The target was the oxidized purine nucleoside triphosphate hydrolase of Candidatus Kaiserbacteria.

Target sequence, possibly a single domain: MQVTVCFLLREEKVCLAQKRRTYGIGLWNGYGGRVKDGEFVEACAIRETHEESSVHVSPDNLVKTAVVRIYRGGEFQYELHVFLARTWEGEPQESEEMGPPRWFRFNRLGALPLLDMFSDDLVWLPRALSGEKFEADAYLSLEGDATDRVVFRKATFR

Starting nanobody (VHH), numbered sequentially along the chain: QVQLQESGGGLVQAGGSLRLSCAVSGSIVSDLHMDWYRQAPGKQRELVASLLSIGATFYADSVKGRFTITRDNAKNTVYLQMNSLKPEDTAVYYCHAEPDRSKGKVYGVDYWGQGTQVTVSS

The predicted pose of the binder on its target:
């Protein structure tokens, strides 16, 4: 299973919203969802961002920064494709799936709401938001509420 | 109910061109994410081109630069212009649609056309 997340960046801030539905209700995240069978990964990122926030990111402004593979209790769960965008049309708005957007500084330690995000975000998300390109394997606890380790690898995507 | 009707398939020589059409009824085409898939004999169905409701387009690497997906909102129709055709492009081509969730609360619904045969002779 493949999943996308797109983070909208403005200066030194990232747009996050609280999830209203599905896995991770109440946690802060970027905009994204499951890649449908046969769907292009980049198309999914743009489609989900628009459907969840009303924002249109042009393909030329979508930057892939990471691929994170998620494991729970040693069992593979999904592959997360992480995108950044600094240019878009429209302003983020809440939707039925994502709450009111909020802007968080990501260039200062402790400014992100990491304790109210997925536990693995604490480890890899600051590096992704800084523009570092990587692949990673994130090993979560069996319950999925804590991260045991993240193993980083050199990106194979360009 | 949304219905998709493909047309424009046929036999063409390698290097030739063909334009497929997908007429949409039961919905405004710009409220849909539109795709073209193809399936060759003995192979898995593959996504060839996508046109999101907001206008963004995407192509499989095997067809980039040769195929173009477009839509005509006045005719409620999506097109696949296929240029520089190769024998490897021989397949049944399917139109596929899925509602844009920002246009209404519709989940897990998609629509398929019946397919149109494209045969590229060497």
């Amino acid at each position: 299973m493949q999943v996308t997340v797109c983070f909208l960046l403005r200066e030194e801030k990232v747009c996050l919203a609280q999830k209203r539905r599905t896995y991770g209700i109440g946690l802060w995240n970027g905009y994204g969802g499951r890649v449908k069978d046969g769907e292009f990964v980049e198309a999914c990122a743009i489609r989900e961002t628009h459907e969840e926030s009303s924002v249109h990111v042009s393909p030329d402004n979508l930057v892939k920064t990471a691929v994170v593979r998620i494991y729970r209790g040693g069992e593979f769960q999904y592959e997360l494709h992480v995108f950044l965008a600094r240019t878009w049309e429209g302003e983020p708005q809440e939707s039925e799936e994502m709450g009111p957007p909020r802007w968080f500084r990501f260039n200062r330690l402790g400014a992100l709401p990491l304790l109210d995000m997925f536990s693995d975000d604490l480890v890899w998300l600051p590096r992704a938001l800084s523009g570092e390109k990587f692949e990673a394997d994130a090993y979560l606890s069996l319950e999925g509420d804590a991260t045991d380790r993240v193993v980083f690898r050199k990106a194979t995507f360009r | 109910q949304v219905q998709l009707q493909e047309s424009g398939g046929g036999l063409v020589q390698a290097g030739g061109s063909l334009r497929l059409s997908c007429a949409v009824s039961g919905s405004i085409v710009s409220d849909l994410h539109m795709d073209w898939y193809r399936q060759a004999p003995g192979k898995q169905r593959e996504l060839v081109a996508s046109l999101l409701s907001i206008g963004a387009t995407f192509y499989a690497d095997s067809v980039k630069g040769r195929f173009t997906i477009t839509r005509d909102n006045a005719k409620n129709t999506v097109y696949l212009q296929m240029n520089s055709l190769k024998p490897e492009d021989t397949a049944v081509y399917y139109c596929h649609a899925e509602p844009d969730r920002s246009k209404g609360k519709v989940y897990g619904v998609d629509y398929w056309g019946q397919g149109t045969q494209v045969t590229v002779s060497s």

Every structure and binding outcome described here was computed, and none was measured.

In round 1, the predicted effect of p.Leu52Gly on target engagement was a large reduction relative to the running best, then the starting design. Leu52, in the binder's CDR2, had packed against the target's helical residues Ile46 and Arg47. With glycine, the binder could not be placed reliably, suggesting that it needed a hydrophobic side chain over this part of the helix.

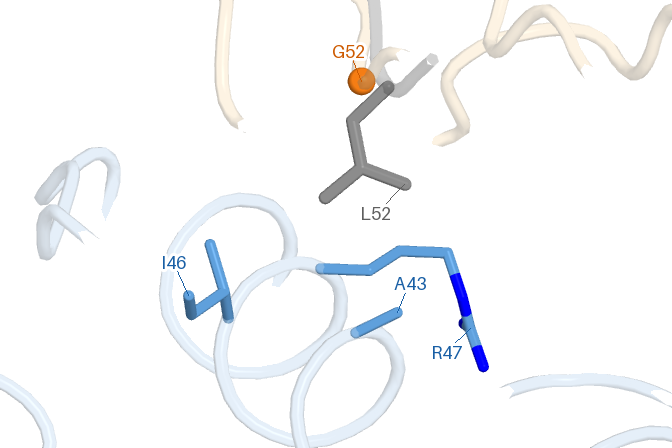
Binder mutation p.Leu52Gly beside target Ala43, Ile46 and Arg47, with the old side chain gray, the new one orange and target residues blue. In every panel, a dashed line is a polar contact in that particular model; some don't hold up in repeat predictions, and the text doesn't count them.

When it came to p.Phe58Asp in round 2, modelled binding got much worse. The CDR2 phenylalanine had rested on five target residues, Phe40, Glu42, Ala43, Ile46 and Pro59, whereas the variant had no dependable pose. Aspartate probably suited this mostly nonpolar patch poorly, being small and sharing the charge of Glu42.

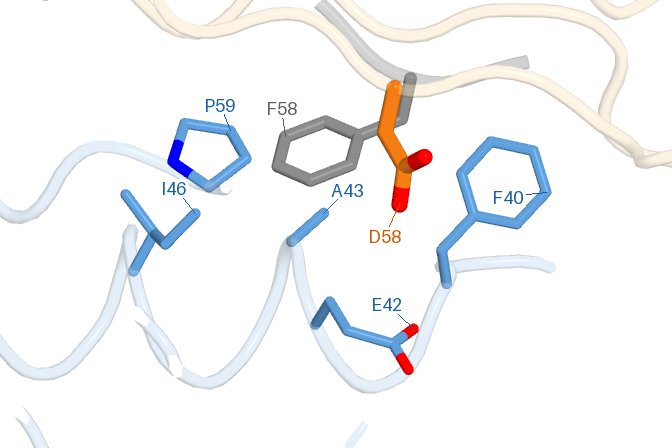
Binder mutation p.Phe58Asp with target Phe40, Glu42, Ala43, Ile46 and Pro59.

Round 3 tested p.Arg101Ile, and the binder was predicted to be far looser than the running best. Although close to the like-charged target Arg47, Arg101 in CDR3 had formed salt bridges with target Glu48, Glu51 and Glu97. It had also packed on Glu51 and made a backbone hydrogen bond with it. Isoleucine could not pair with this acidic cluster, and the binding mode became uncertain.

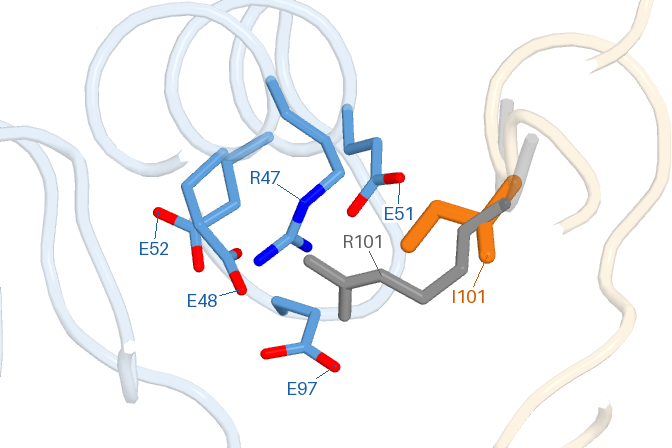
Binder mutation p.Arg101Ile with target Arg47, Glu48, Glu51, Glu52 and Glu97.

As for p.Phe58Ile in round 4, the binder ended up with much worse predicted binding. The contacts spanning target Phe40 to Pro59 gave way to an unreliable pose. Because isoleucine failed as aspartate had, hydrophobicity alone seemed insufficient, and the broad, flat ring probably mattered.

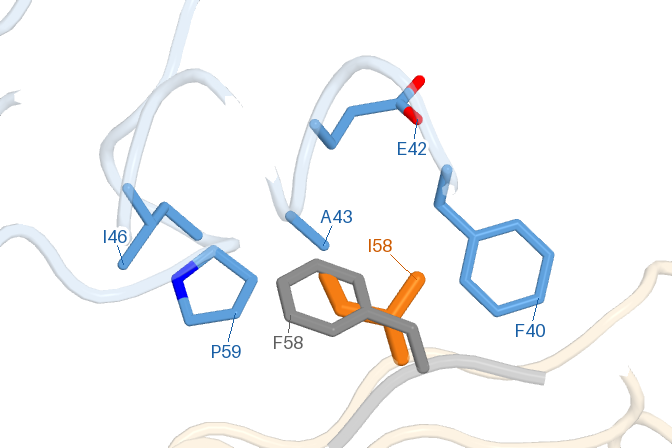
Binder mutation p.Phe58Ile with target Phe40, Glu42, Ala43, Ile46 and Pro59.

In round 5, the computed affinity of the p.Asp100Arg variant came out behind the running best. Asp100 in CDR3 had sat near the like-charged target Glu51, so charge reversal might have been expected to help. Instead, no convincing complex emerged, a result the original contact did not explain.

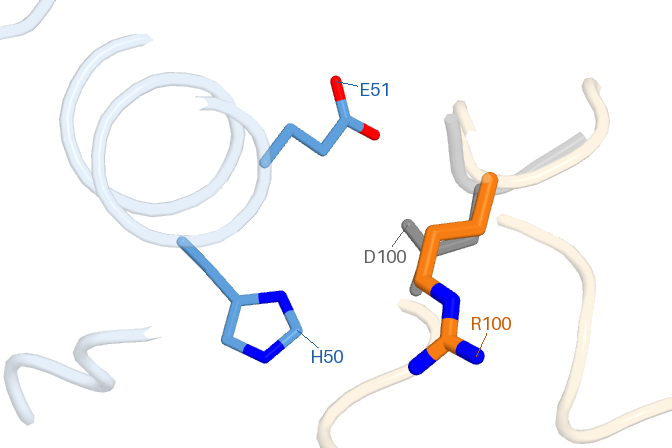
Binder mutation p.Asp100Arg with target His50 and Glu51.

Following p.Arg101Thr in round 6, the binder was expected to hold the target far less tightly, and its position was again uncertain. Threonine was polar but had neither the reach nor the charge to replace arginine's salt bridges to target Glu48, Glu51 and Glu97.

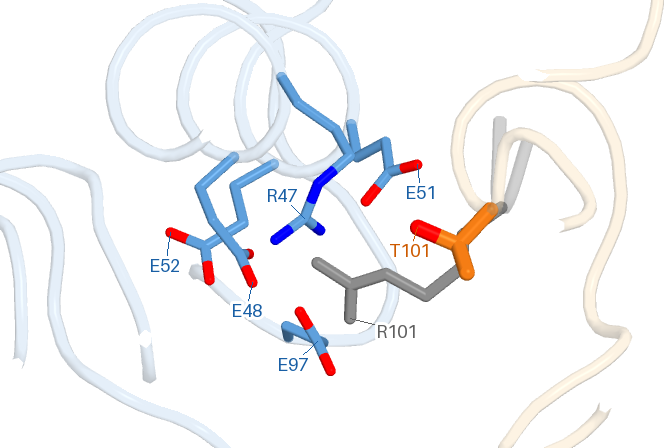
Binder mutation p.Arg101Thr, laid onto the earlier design's pose, with target Arg47, Glu48, Glu51, Glu52 and Glu97.

In round 7, the predicted effect of p.Ala56Asp was a large improvement over the running best. Ala56 in CDR2 had only packed against target Pro59. Aspartate kept that contact and added a hydrogen bond to the target's loop residue His56. A short carboxylate was a plausible partner for the histidine ring, and this bond probably contributed to the gain. The mutation was carried forward.

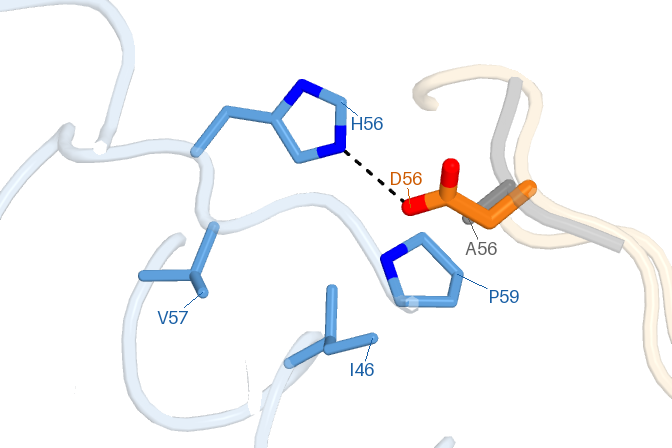
Binder mutation p.Ala56Asp with target Ile46, His56, Val57 and Pro59.

With p.Arg101Ser in round 8, modelled binding got much worse than that of the new running best. No trustworthy pose replaced the one in which arginine had bridged three target glutamates. The gain at binder position 56 evidently could not make up for a small, neutral residue here.

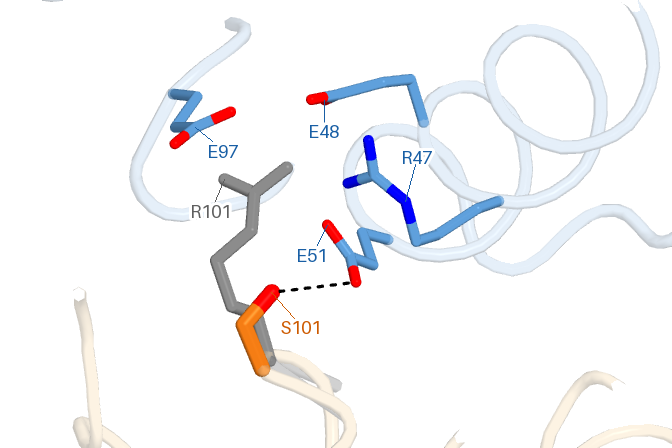
Binder mutation p.Arg101Ser with target Arg47, Glu48, Glu51 and Glu97.

Round 9 tested p.His33Gly, which left the binder likely looser than the running best. His33 in CDR1 had packed on target Arg47 and hydrogen-bonded to target Glu51, while glycine made no lasting contact. Binder Tyr37 gained a hydrogen bond to the backbone of target Asp37, but this apparently did not offset the losses on the helix.

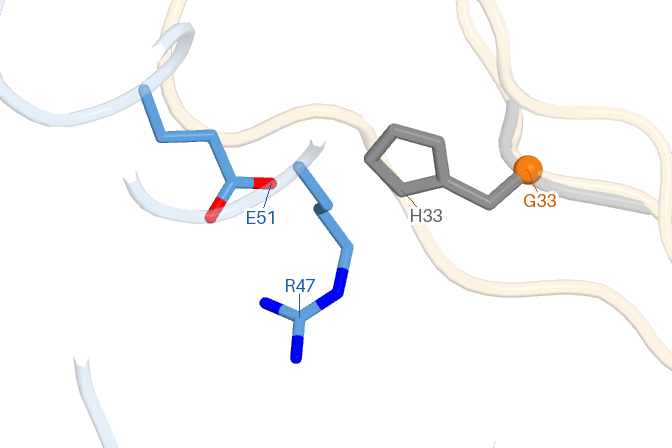
Binder mutation p.His33Gly with target Arg47 and Glu51.

As for p.Asp56Gln in round 10, predicted binding ended up much worse. Glutamine still packed on target Pro59 but lost the hydrogen bond to target His56, although the bond from binder Tyr37 to target Asp37 appeared again. The longer, neutral side chain seemed poorly matched to the histidine, supporting the proposed role of aspartate.

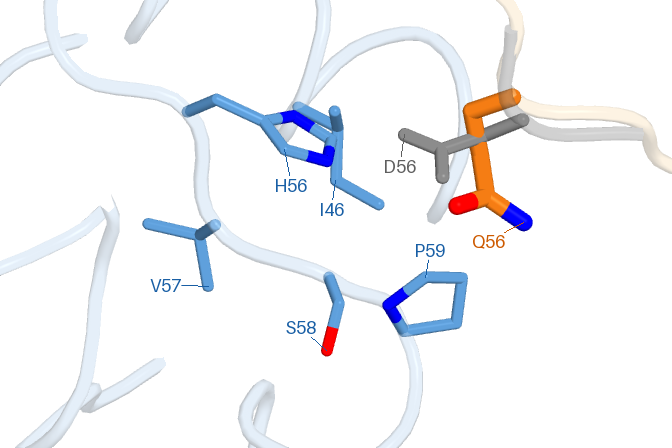
Binder mutation p.Asp56Gln with target Ile46, His56, Val57, Ser58 and Pro59.

In round 11, the computed affinity of the p.Tyr107Asp variant came out ahead of the running best. Tyr107 in CDR3 had packed on target Arg21 and hydrogen-bonded to it and to target Glu96, whereas aspartate had no persistent target contact. Binder Tyr37 gained its bond to the target Asp37 backbone, but two weaker variants had shown that bond too. The contacts therefore offered no clear explanation. The mutation was retained alongside p.Ala56Asp.

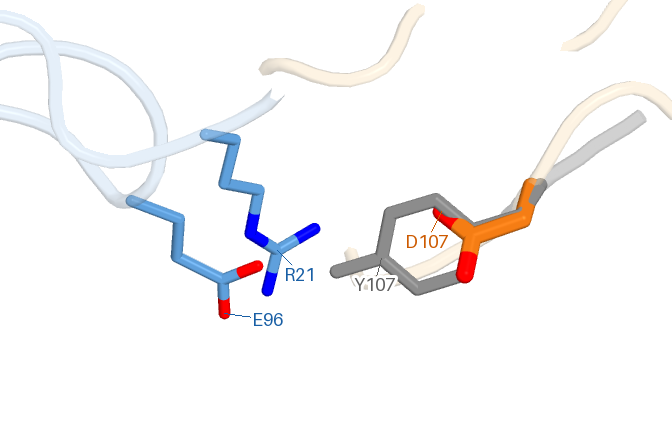
Binder mutation p.Tyr107Asp with target Arg21 and Glu96.

Following p.His33Tyr in round 12, the binder was predicted to bind far less tightly. Tyrosine preserved the packing on target Arg47 and the hydrogen bond to Glu51, and both it and binder Ser102 now packed on Glu51. However, binder Leu52 lost contact with Arg47. The larger ring may have disturbed the neighbouring fit; together with the glycine result, this suggested that histidine was about the size the site accepted.

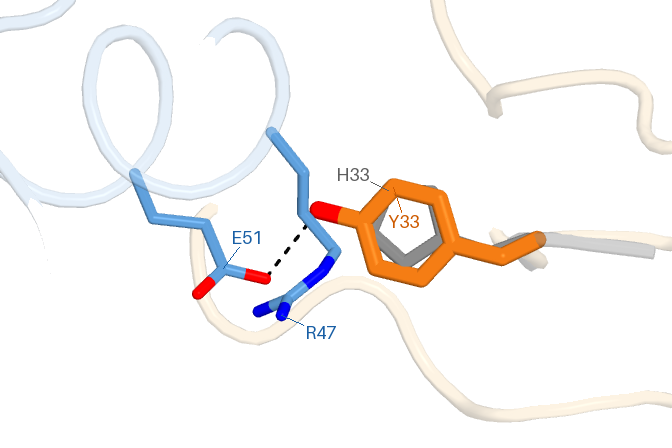
Binder mutation p.His33Tyr with target Arg47 and Glu51.

In round 13, the modelled effect of p.Arg101Asn was a large reduction in target engagement. Asparagine only grazed target Glu51, and the salt bridges to Glu48, Glu51 and Glu97 were gone. All four replacements at this position had been shorter and uncharged, and all had fared far worse, pointing to a need for a long, positive side chain.

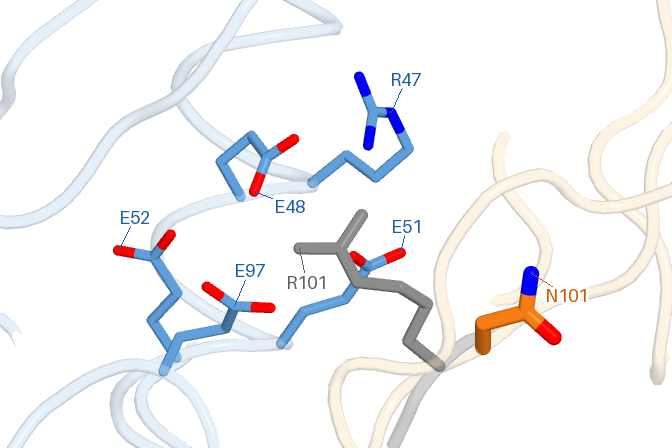
Binder mutation p.Arg101Asn with target Arg47, Glu48, Glu51, Glu52 and Glu97.

When it came to p.Asp100Phe in round 14, predicted binding got worse. Phenylalanine removed the like-charge pairing with target Glu51 and packed on both His50 and Glu51, while binder Leu52 gained contact with target Ala43. These apparently favourable changes did not account for the decline.

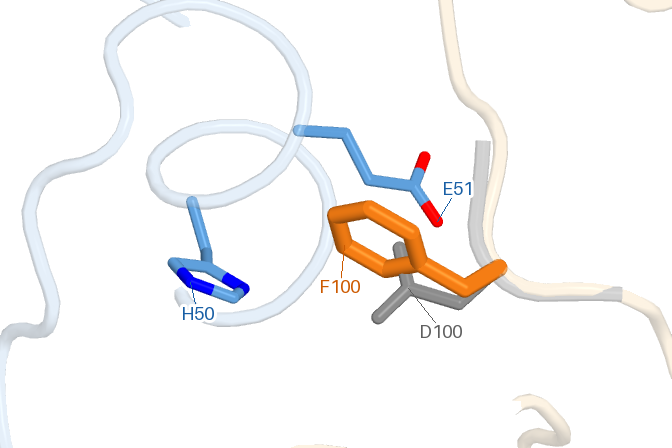
Binder mutation p.Asp100Phe with target His50 and Glu51.

Round 15 tested p.Asp56Pro, and the binder was modelled as looser than the running best. Proline packed on target His56 and Pro59, but its side chain could not hydrogen-bond to the histidine. The bond from binder Tyr37 to target Asp37 also disappeared. Taken with the alanine and glutamine results, this suggested that packing was no substitute for aspartate's polar contact.

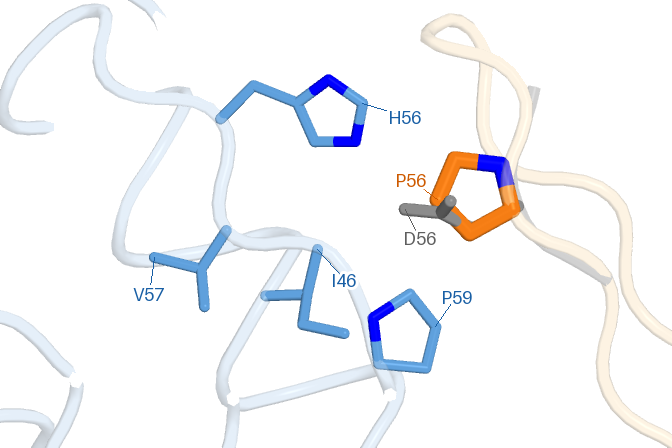
Binder mutation p.Asp56Pro with target Ile46, His56, Val57 and Pro59.

As for p.Leu52Trp in round 16, the binder ended up with much worse expected binding. Leucine had fitted against target Ile46 and Arg47, but tryptophan yielded no credible pose. The indole was probably too bulky where glycine had been too small, implying a preference for a medium-sized hydrophobic residue.

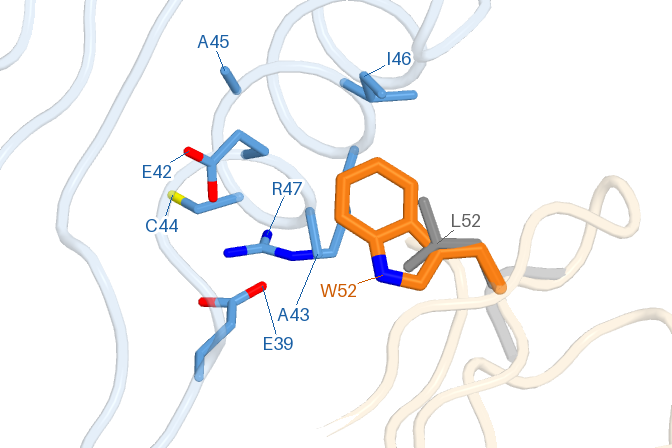
Binder mutation p.Leu52Trp, laid onto the earlier design's pose, with target residues including Ala43, Ile46 and Arg47.

In round 17, the computed affinity of the p.Glu98Gln variant came out ahead of the running best. Glu98 in CDR3 had packed on the target's loop residue Lys36 and formed a salt bridge with it. Glutamine kept the packing and made a hydrogen bond instead, while binder Asp110 took over the salt bridge. The bond from binder Tyr37 to target Asp37 was lost. Lys36 thus had two partners, and shedding a negative charge may also have helped against this acidic surface. The mutation was carried forward.

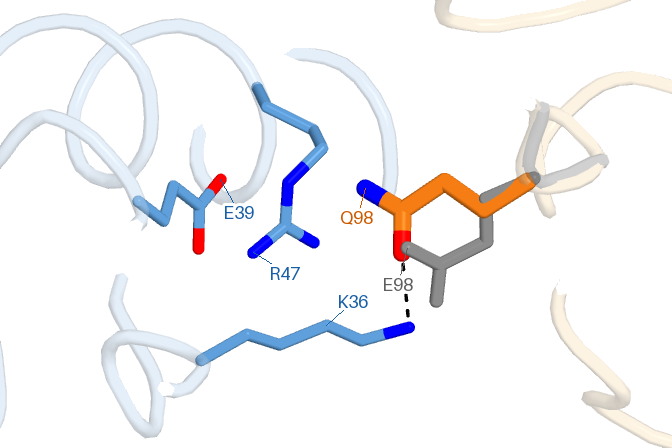
Binder mutation p.Glu98Gln with target Lys36, Glu39 and Arg47.

Following p.Asp100His in round 18, the binder was expected to bind less tightly than the running best. In place of aspartate's like-charge approach to target Glu51, histidine hydrogen-bonded to target His50 and packed on His50 and Glu51. Once more, the contacts did not explain the loss. Since arginine, phenylalanine and histidine had all fallen short, the small aspartate may have helped to shape CDR3 or position the adjacent Arg101.

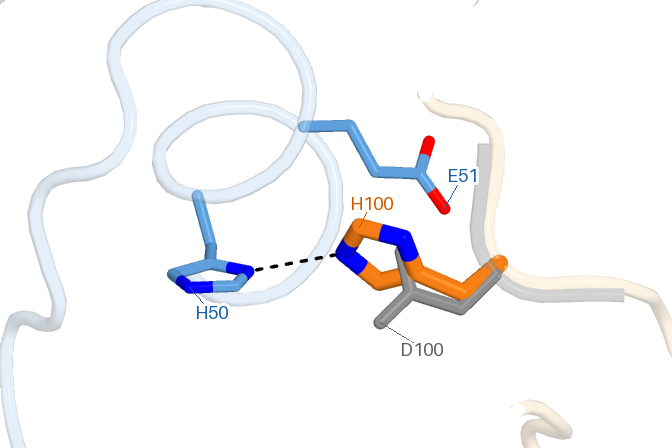
Binder mutation p.Asp100His with target His50 and Glu51.

The best design overall carried p.Ala56Asp/p.Glu98Gln/p.Tyr107Asp. It was predicted to bind far better than the starting nanobody, and its interface was modelled with confidence.

Final sequence: QVQLQESGGGLVQAGGSLRLSCAVSGSIVSDLHMDWYRQAPGKQRELVASLLSIGDTFYADSVKGRFTITRDNAKNTVYLQMNSLKPEDTAVYYCHAQPDRSKGKVDGVDYWGQGTQVTVSS

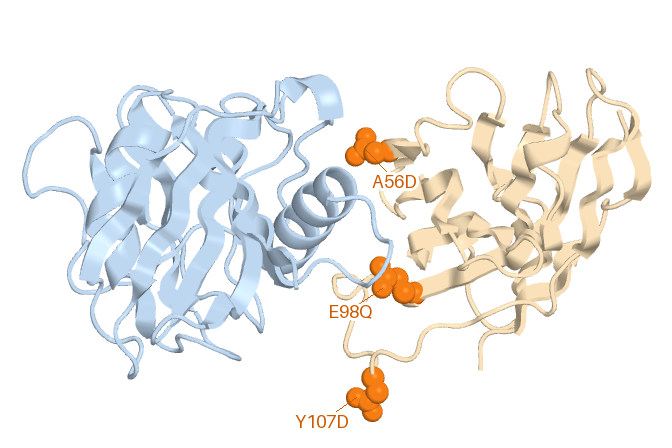
The whole final complex, with the target pale blue, the binder pale orange and the side chains changed by p.Ala56Asp/p.Glu98Gln/p.Tyr107Asp shown as orange spheres.

Taken together, the predictions favoured a binder that covered the target's nonpolar patch and reached into its glutamate cluster. The patch suited the binder's aromatic Phe58, lying across target Phe40, Glu42, Ala43, Ile46 and Pro59, and its medium-sized Leu52, against target Ala43, Ile46 and Arg47. The cluster of target Glu48, Glu51 and Glu97 suited the long, positive Arg101, with binder His33 also engaging Glu51 and Arg47. Binder Ile54 packed on target His50 and His56, and binder Leu47, Ser50 and Ala60 surrounded target Phe40, although these four positions were never varied.

Around this core, the predictions favoured a short hydrogen-bond acceptor, Asp56, facing target His56, and a neutral Gln98 sharing target Lys36 with binder Asp110. They also preferred aspartate at binder positions 100 and 107, for reasons the contacts left unclear. They disfavoured shorter, neutral residues at 101, loss of the ring at 58, glycine or bulkier aromatics at 33 and 52, glutamine or proline at 56, and larger residues at 100, even when these added contacts with the target.